Lab notebook: a 65-residue minibinder against a DUF3224 domain-containing protein

One phenylalanine near the start of the target chain stands out in this site. It lies in a strand, offers a broad nonpolar ring, and is touched by both a strand and a helix of the starting binder. The target is a DUF3224 domain-containing protein from Micromonosporaceae, and the sequence used may be one domain of it. All structures and outcomes here are computed by a structure prediction model, and no experiment has confirmed any of them.

Target sequence: MTERATGTFTTAFEPLTSDDETIGRMRVRKTISGDLTGSGVAEMMSVGTAVEGSAGYVAIDRITGTLGGRQGSFVLQHFGLMARGQGTLTVSVVPDSGTGELTGLTGFFDIVNENGVHTYTFDYELS

Starting binder, the first baseline: DEVAELEELLEEAEELGIEVELEFEDADDRSERIRRAIEERPDMYRALIRMLRILIELFRMMRRR

Modelled complex:
């Protein structure tokens, strides 16, 4: 049975150094509100190219908090590609990363940014 | 001009709700602090400028999803 959580989050990006300076690295801190309430810390890597609007990023993002009244933690994996200004983003729960009351969590995040506000929709299952 | 570009990108990021943590000293002229930071670590700040462009495009892409 798929359930849906919605809410907002804020982000703070901390630039990190990289041995290959063409690869961008950042630590991302999130404060999450709504049906999922808690915090997240992510490690992000990205690269741009010689073509404007063509780039890629990946991230591993550990979330700790309460989801629909259930306490625990879980890990999200981000995979994003942009091709000349158009792109796709997949944000999914790493299998078996859930802890506590979130053991067995699976699901996908969808993110919308409007006027500086970050809104998420998290479609998930517990099995 | 890298100083002007970084300042513009930081303002654009702020408008998109992207907070970037940079340790500029509390000086009366932020542009001069940015200029010095770039002069001390030019490759790092070029990478930051590239990263900010990516973040800004990514956050704009998500406006319609």
């Amino acid at each position: 049975m798929t359930e849906r959580a919605t809410g907002t989050f804020t982000t703070a990006f901390e630039p990190l150094t990289s041995d290959d300076e063409t690869i961008g690295r950042m630590r991302v801190r999130k404060t999450i509100s709504g049906d999922l309430t808690g915090s997240g810390v992510a490690e992000m890597m990205s690269v741009g190219t010689a073509v404007e609007g063509s780039a890629g990023y990946v991230a591993i993002d550990r979330i700790t908090g309460t989801l629909g009244g259930r306490q625990g933690s879980f890990v999200l994996q981000h995979f994003g590609l942009m091709a000349r200004g158009q792109g796709t983003l997949t944000v999914s729960v790493v299998p078996d990363s859930g802890t506590g009351e979130l053991t067995g969590l699976t699901g996908f995040f969808d993110i919308v940014n409007e006027n500086g506000v970050h809104t998420y929709t998290f479609d998930y299952e517990l099995s | 001009d890298e100083v002007a570009e970084l300042e513009e990108l930081l303002e654009e990021a702020e408008e998109l709700g992207i907070e970037v943590e940079l340790e500029f000293e509390d000086a009366d002229d932020r542009s001069e602090r940015i200029r010095r930071a770039i002069e001390e670590r030019p490759d790092m700040y070029r990478a930051l400028i590239r990263m900010l462009r990516i973040l800004i495009e990514l956050f704009r892409m998500m406006r319609r999803r």

The phenylalanine is target F13. In the starting model, strand 1 of the binder pairs with it through the backbone of E21, while I18, L55 and F59 of the binder rest against its side chain. Around it the target shows a mixed surface: nonpolar A12, P15, M26, Y57, M82 and I111, acidic E14, E21 and E114, and basic R25. Most of the binder's other contacts come from helix 3. Each step below is compared with the current baseline, which changes only when a step improves on it.

Step 1 is V20T + R65H. Binder V20, in strand 1, sits against target P15, and R65, in the C-terminal loop, makes slight contact with D110, I111 and V112. The modelled interaction is essentially unchanged, so the baseline stays. T20 now only grazes F13, and H65 reaches nothing steadily. The binder's G17 also loses its backbone hydrogen bond to H118, while M44 gains contact with P15. Perhaps these small losses and gains offset each other.

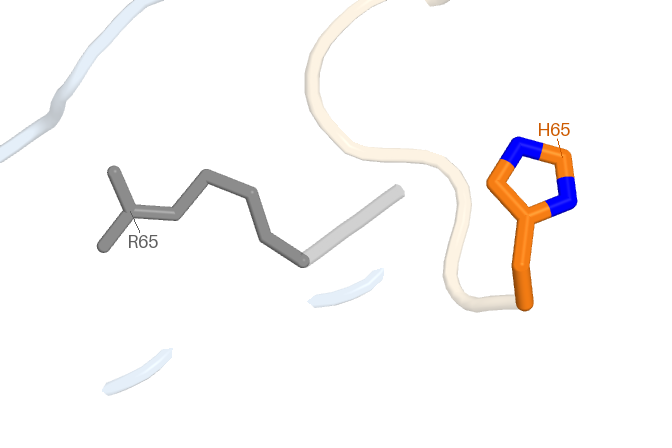
Close-up of R65H, with the old binder laid onto the new pose, the old side chain in gray and the new one in orange; no target residue is close enough to be drawn. Each close-up shows one of several predicted models, with close polar atoms joined by dashes; the text counts only contacts that most of the models share.

The next step combines L16P + L55I + L58H. Binder L16, in helix 1, lightly touches target G116 and H118. In helix 3, L55 covers F13, M26 and M44, and L58 lies against Y57. Together the mutations are predicted to destabilize the complex, and the baseline is kept. I55 holds the same three neighbors as before, P16 still grazes its two, and H58 touches Y57 and M82. Histidine is more polar than leucine, which may suit this nonpolar patch less well, but the step doesn't separate the three changes.

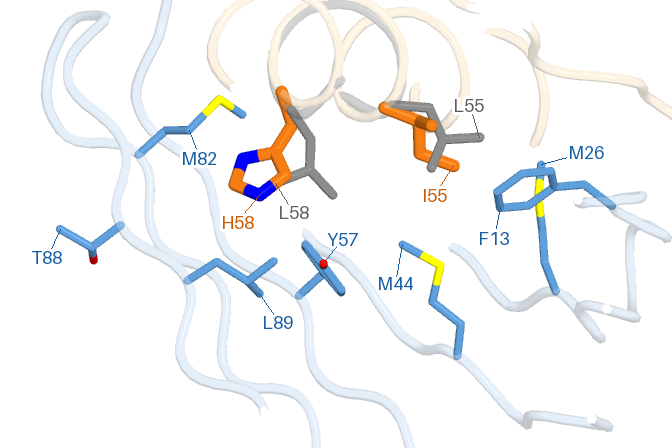
Close-up of L58H and L55I with target residues F13, M26, M44, Y57, M82, T88 and L89.

Step 3 tests R41Q alone. R41 sits in a binder loop and has only a glancing contact with target T17. No real change is predicted in affinity, and the baseline stands. Q41 has no lasting contact with the target. Elsewhere, binder R65 comes to rest on V112 and F59 loses its backbone hydrogen bond to N113. The likely reason for the flat result is that R41 contributed little to begin with.

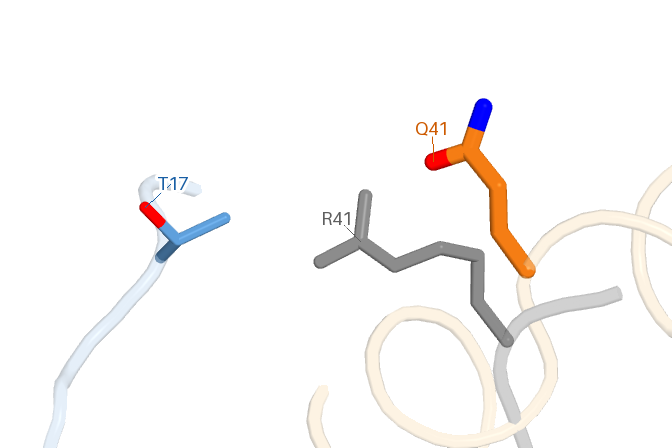
Close-up of R41Q with target residue T17.

Step 4 pairs E21V + E57Y. Binder E21, in strand 1, touches target A12, pairs backbone to backbone with F13, and brings its negative charge close to that of E14. E57, in helix 3, contacts M82 and lies near another acid, target E52. The modelled interface neither improves nor deteriorates, so nothing carries forward. V21 keeps the backbone pairing but loses the contact with A12, whereas Y57 of the binder hydrogen-bonds to E52 and touches G53 and M82. Relief of two like-charge contacts may be balanced by losses elsewhere, including the F59 backbone hydrogen bond to N113.

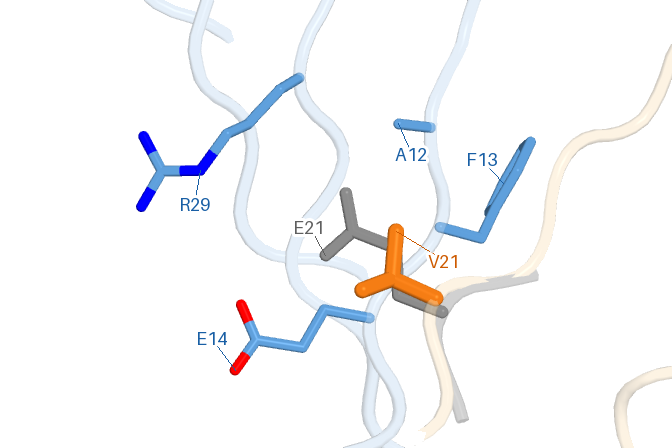
Close-up of E21V with target residues A12, F13, E14 and R29.

Step 5 makes one change, M51Q. M51, in helix 3, lies across target G24, R25, M26 and S46. Here the modelled interaction gets stronger, and M51Q joins the baseline. Q51 touches only G24 and M26, so its own contacts don't explain the gain. Binder R46 also forms a salt bridge with target E21, and this pairing of opposite charges may be part of the answer.

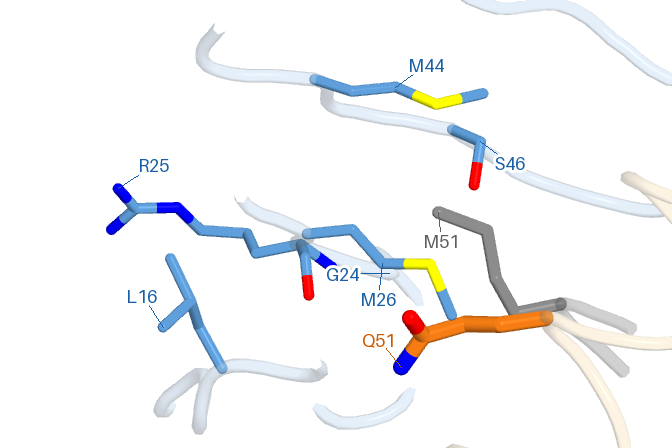
Close-up of M51Q with target residues L16, G24, R25, M26, M44 and S46.

Step 6 brings V20I + L58F + R63E. V20 sits on target P15, L58 contacts Y57 and M82, and R63, in the C-terminal loop, rests on N113. This combination is expected to enhance affinity, and all three mutations enter the baseline. I20 reaches both F13 and P15, E63 still rests on N113, and F58 spreads over A55, G56, Y57, G80, L81 and M82. The larger nonpolar side chains at 20 and 58 plausibly cover more of a nonpolar surface, though their shares can't be separated.

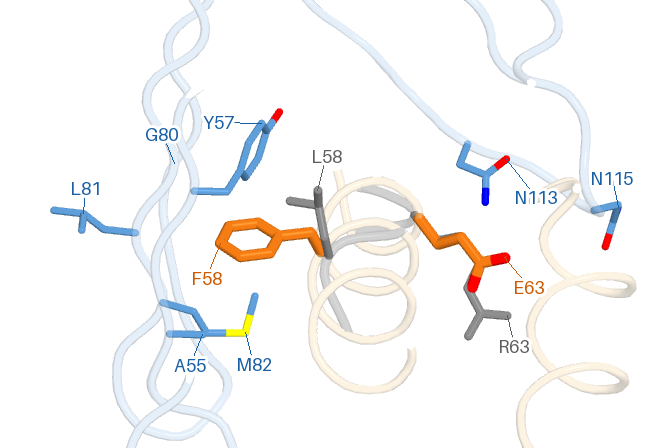
Close-up of L58F and R63E with target residues A55, Y57, G80, L81, M82, N113 and N115.

Then comes L48M + I54V + F59Y, all in helix 3. In the baseline L48 touches target P15, I54 lies against S46, V47, G48 and A55, and F59 meets F13 and H118. The trio is expected to reduce affinity and is not kept. M48 remains on P15 and Y59 adds N113 to its neighbors, but V54 touches only A55. The shorter side chain at 54 may leave some surface uncovered, although either of the other changes could be responsible.

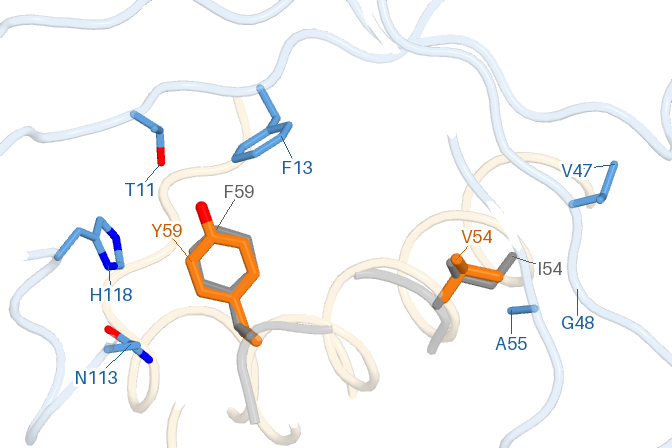
Close-up of I54V and F59Y with target residues T11, F13, V47, G48, A55, N113 and H118.

Step 8 joins E21Q + F58Q. Binder E21 now touches target A12, F13 and E14, pairs with the F13 backbone, and forms a salt bridge with R29 despite its like charge near E14. F58 covers the six-residue patch from A55 to M82 described above. The modelled interface deteriorates, and the baseline stays. Q21 keeps its backbone pairing but not the salt bridge, and Q58 holds only Y57, with a hydrogen bond. Replacing a nonpolar ring with a polar chain probably costs coverage, but the loss at 21 may matter too.

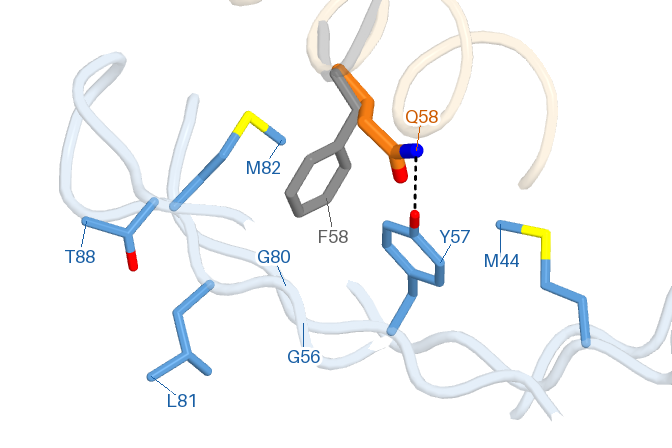
Close-up of F58Q with target residues M44, G56, Y57, G80, L81, M82 and T88.

A47S + E57Q + F58N follows, again within helix 3. A47 barely reaches target E21, E57 contacts M82, and F58 covers its broad patch around Y57. A predicted loss results, and the baseline is unchanged. S47 and Q57 keep roughly the contacts they replace, while N58 touches only Y57. Q51 of the binder does gain a hydrogen bond to the backbone of R25. Asparagine is small and polar, so the lost coverage at 58 is a reasonable suspect, though not an isolated one.

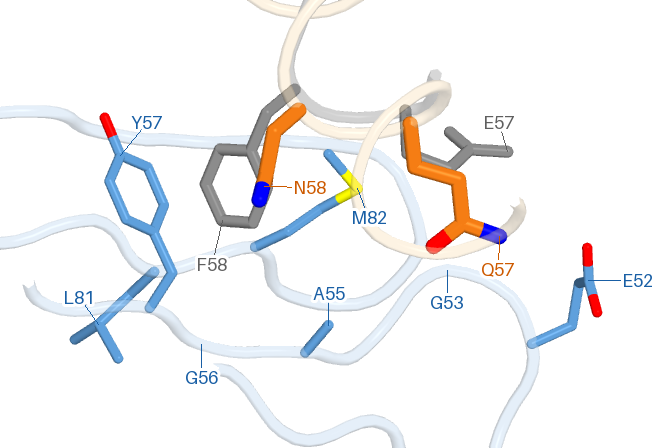
Close-up of F58N and E57Q with target residues E52, G53, A55, G56, Y57, L81 and M82.

Step 10 is E21N + I54Q. Binder E21 has the contacts listed in step 8, including the salt bridge with target R29, and I54 lies on S46, V47, G48 and A55. The pair is predicted to destabilize the complex, and the baseline remains. N21 retains only the backbone pairing with F13. Q54 hydrogen-bonds to S46 and touches V47 and G48, but leaves A55. Polar side chains may fit these partly nonpolar spots less well, and the step can't say which matters more.

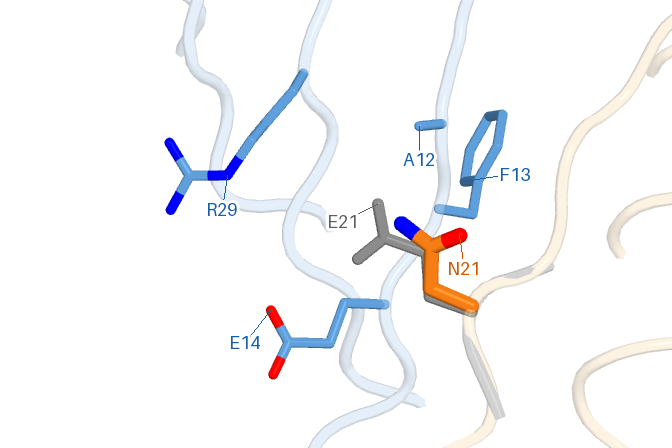
Close-up of E21N with target residues A12, F13, E14 and R29.

Step 11 sets L48A + F58P on the baseline. L48 rests on target P15, and F58 again spans the patch around Y57. The modelled interaction becomes much weaker, so neither mutation is kept. A48 still touches P15, but P58 meets only M82, and binder M61 loses T88. Proline lacks the aromatic ring and is also poorly suited to the middle of a helix. Both facts could contribute, as could the smaller residue at 48.

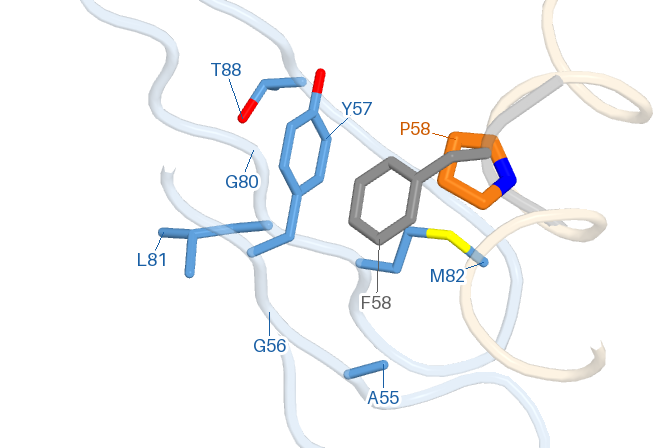
Close-up of F58P with target residues A55, G56, Y57, G80, L81, M82 and T88.

Step 12 applies I18T + D43N + R50K. I18, in a loop before strand 1, sits on target F13. D43, in helix 3, places a negative charge near target E21, and R50 uses its side chain to hydrogen-bond to the backbone of that same E21. Affinity is expected to fall, and the baseline is retained. T18 keeps F13 and adds a hydrogen bond to T11, N43 barely reaches E21, and K50 holds nothing steadily. Losing the arginine's hydrogen bond is one plausible cause among three changes.

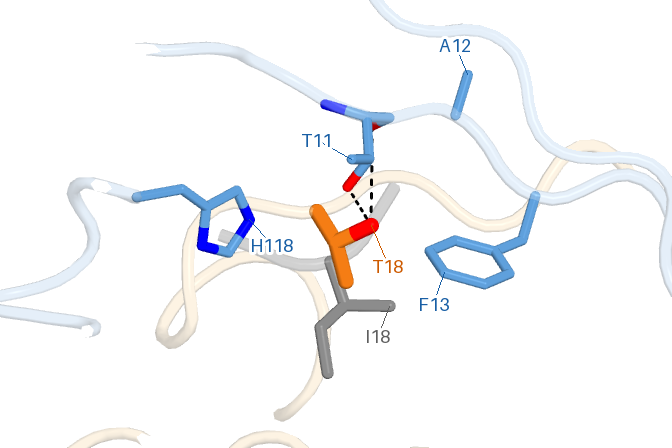
Close-up of I18T with target residues T11, A12, F13 and H118.

E21V returns in step 13, now with M44F. Binder E21 still has its salt bridge with target R29 and its like charge near E14, while M44, at the start of helix 3, has no steady partner. The combination is predicted to stabilize the complex, and both mutations become part of the baseline. V21 keeps A12, F13, E14 and the backbone pairing, and F44 reaches P15 and T17. Removing a negative charge beside E14 and adding an aromatic contact may both help; their separate effects are unknown.

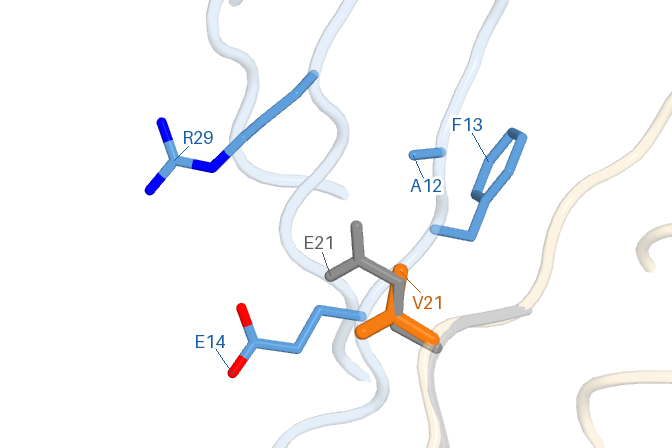
Close-up of E21V with target residues A12, F13, E14 and R29.

L55F + F58V + E63I comes next. L55 covers target F13, M26 and M44, F58 covers the patch around Y57, and E63 rests on N113. A large predicted loss follows, and the baseline stays put. F55 holds the same three residues and I63 adds I111, but V58 touches only Y57. Valine is nonpolar yet much smaller than phenylalanine, so size may matter at 58 as well as polarity. The bulkier F55 could also be at fault.

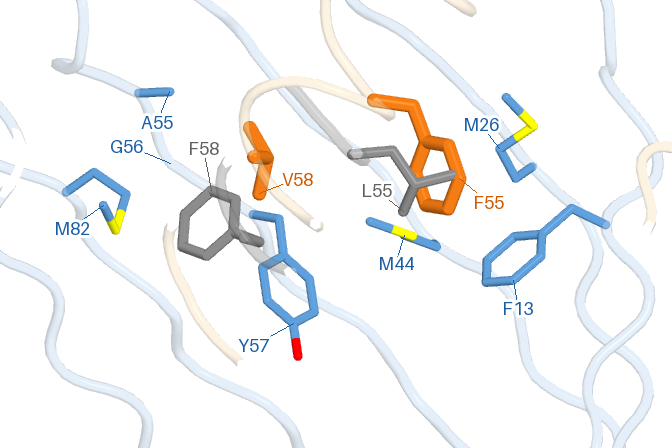
Close-up of F58V and L55F with target residues F13, M26, M44, A55, G56, Y57 and M82.

Step 15 is D43L + M62L. D43 has no steady contact in this baseline, and M62, late in helix 3, touches target I111 and pairs backbone to backbone with N113. The computed result is level with the baseline, which is kept. L43 barely reaches target E21, while L62 keeps both earlier contacts and adds L89. Methionine and leucine are both sizeable and nonpolar, which may be why the exchange at 62 is tolerated.

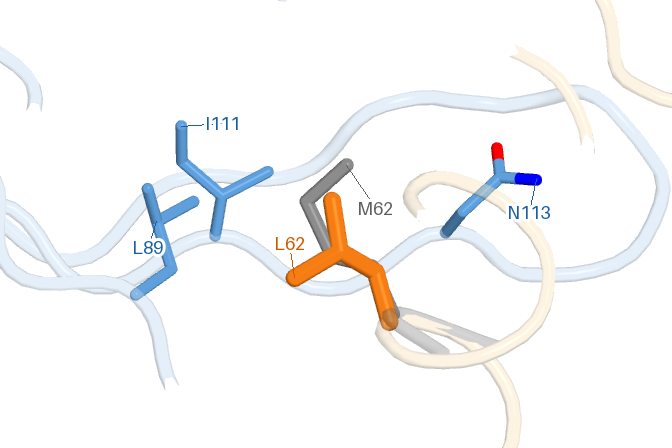
Close-up of M62L with target residues L89, I111 and N113.

Step 16 introduces I20P + F59M. I20, in strand 1, sits on target P15, and F59 touches F13, N113 and H118. The modelled interface deteriorates sharply, and the baseline is left alone. P20 moves to F13, while M59 keeps N113 and H118 but leaves F13. The loss of an aromatic ring beside F13 is a possible reason, and a proline within a strand is another.

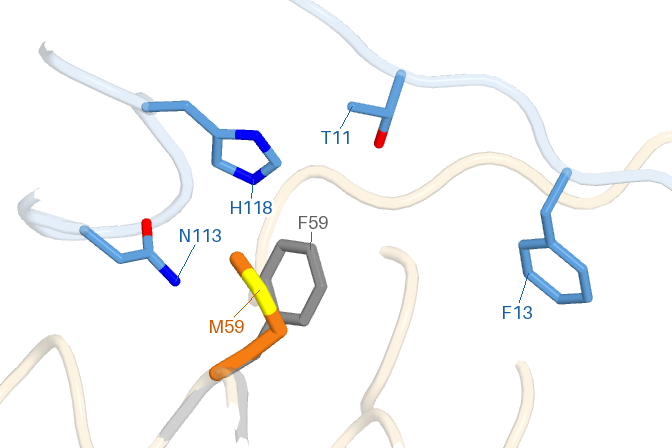
Close-up of F59M with target residues T11, F13, N113 and H118.

L16Y + M61F is next. L16 only grazes target G116 and H118, and M61, in helix 3, rests on M82, G87 and T88. Predicted affinity hardly moves, and the baseline holds. Y16 makes a backbone hydrogen bond to N113, and F61 keeps all three of the earlier neighbors. Since F61 is also large and nonpolar, it may simply do the same job as methionine.

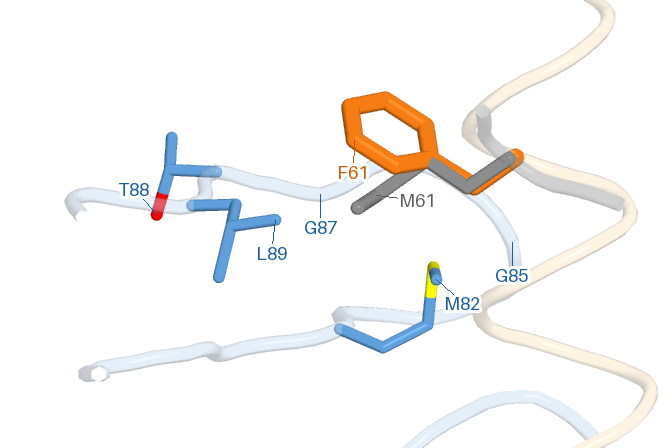
Close-up of M61F with target residues M82, G85, G87, T88 and L89.

Step 18 trims two helix 3 residues with L48V + I54V. L48 touches target P15, and I54 lies on V47, G48 and A55. The pair brings a predicted gain, and both valines enter the baseline. V48 keeps P15, while V54 keeps only A55. Binder E19 adds a backbone pairing with T11, and M62 regains L89. The side chains' own contacts don't explain the improvement; slimmer residues may let the surfaces settle better, but that is a guess.

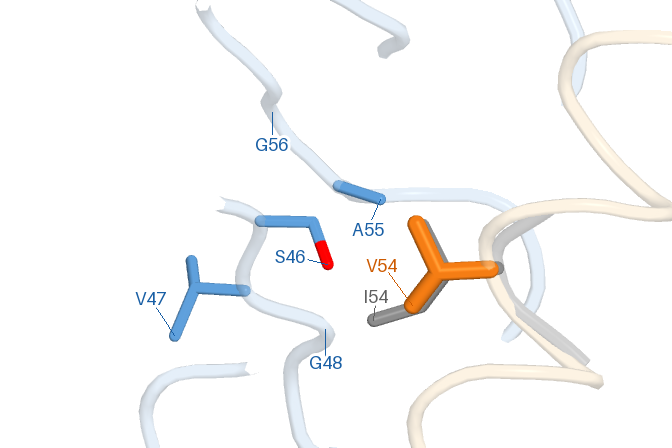
Close-up of I54V with target residues S46, V47, G48, A55 and G56.

Step 19 tries F58T + R64W. F58 covers target A55, G56, Y57, G80, L81 and M82. R64, in the C-terminal loop, touches V112 and E114, forms a salt bridge with E114, and pairs through its backbone with N113. The complex is predicted to be weaker, and the baseline survives. T58 touches only Y57, and W64 barely reaches N113. The loss of opposite charges at E114 and of aromatic cover at 58 could each contribute.

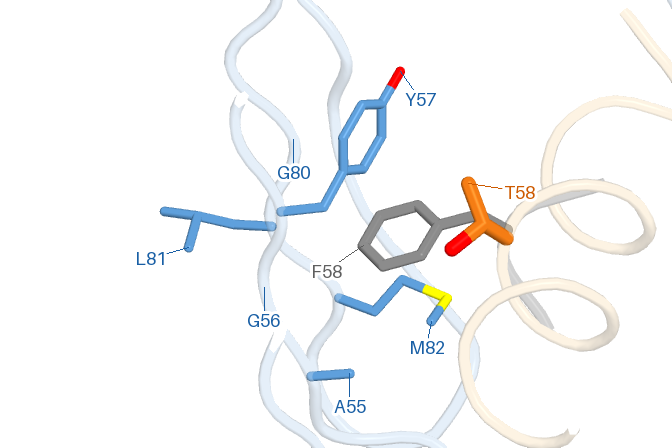
Close-up of F58T with target residues A55, G56, Y57, G80, L81 and M82.

The best design overall is therefore the baseline set in step 18. It carries V20I, E21V, M44F, L48V, M51Q, I54V, L58F and R63E, and its predicted interaction is far stronger than that of the starting binder. The model is also confident in how the two proteins fit together, although whether they bind in reality is unknown.

Final binder: DEVAELEELLEEAEELGIEIVLEFEDADDRSERIRRAIEERPDFYRAVIRQLRVLIEFFRMMERR

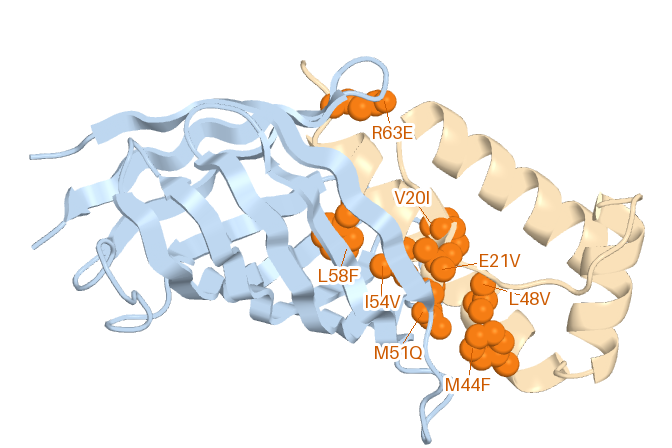
The whole final complex, with the target in pale blue, the binder in pale orange, and side chains that differ from the start shown as orange spheres.

What does this target want from a binder? The predictions most consistently favor a large, nonpolar aromatic side chain at binder position 58, over target Y57, L81 and M82. Phenylalanine arrives there in a stronger combination, and every later replacement, whether glutamine, asparagine, proline, valine or threonine, falls in a weaker one. None was tested alone, so the pattern is suggestive rather than proven.

Around target F13, the predictions favor keeping leucine at 55 and phenylalanine at 59, since the alternatives tried at each appear only in weaker combinations. In strand 1, they favor nonpolar isoleucine at 20 and valine at 21, with the backbone pairing to F13 intact. Valine at 21 is neutral in one combination and helpful in another, so its benefit may depend on its surroundings. Phenylalanine at 44 is favored only as its partner.

Glutamine at 51 has the clearest support, because it was tested alone. Valines at 48 and 54 are favored together, but valine at 54 also appears in a weaker combination, so it is no general rule. Arginines at 50 and 64 are worth keeping for their contacts with acidic E21 and E114 of the target, though their replacements were never isolated. Positions 61 and 62 seem to accept other large nonpolar residues, and 41 appears free to vary.

The predictions advise against small or polar residues at 58 and against proline at 20 or 58. Extra negative charge near target E14 and E21 also looks unwise on chemical grounds, but the evidence is mixed: removing it helps in some combinations and not in others.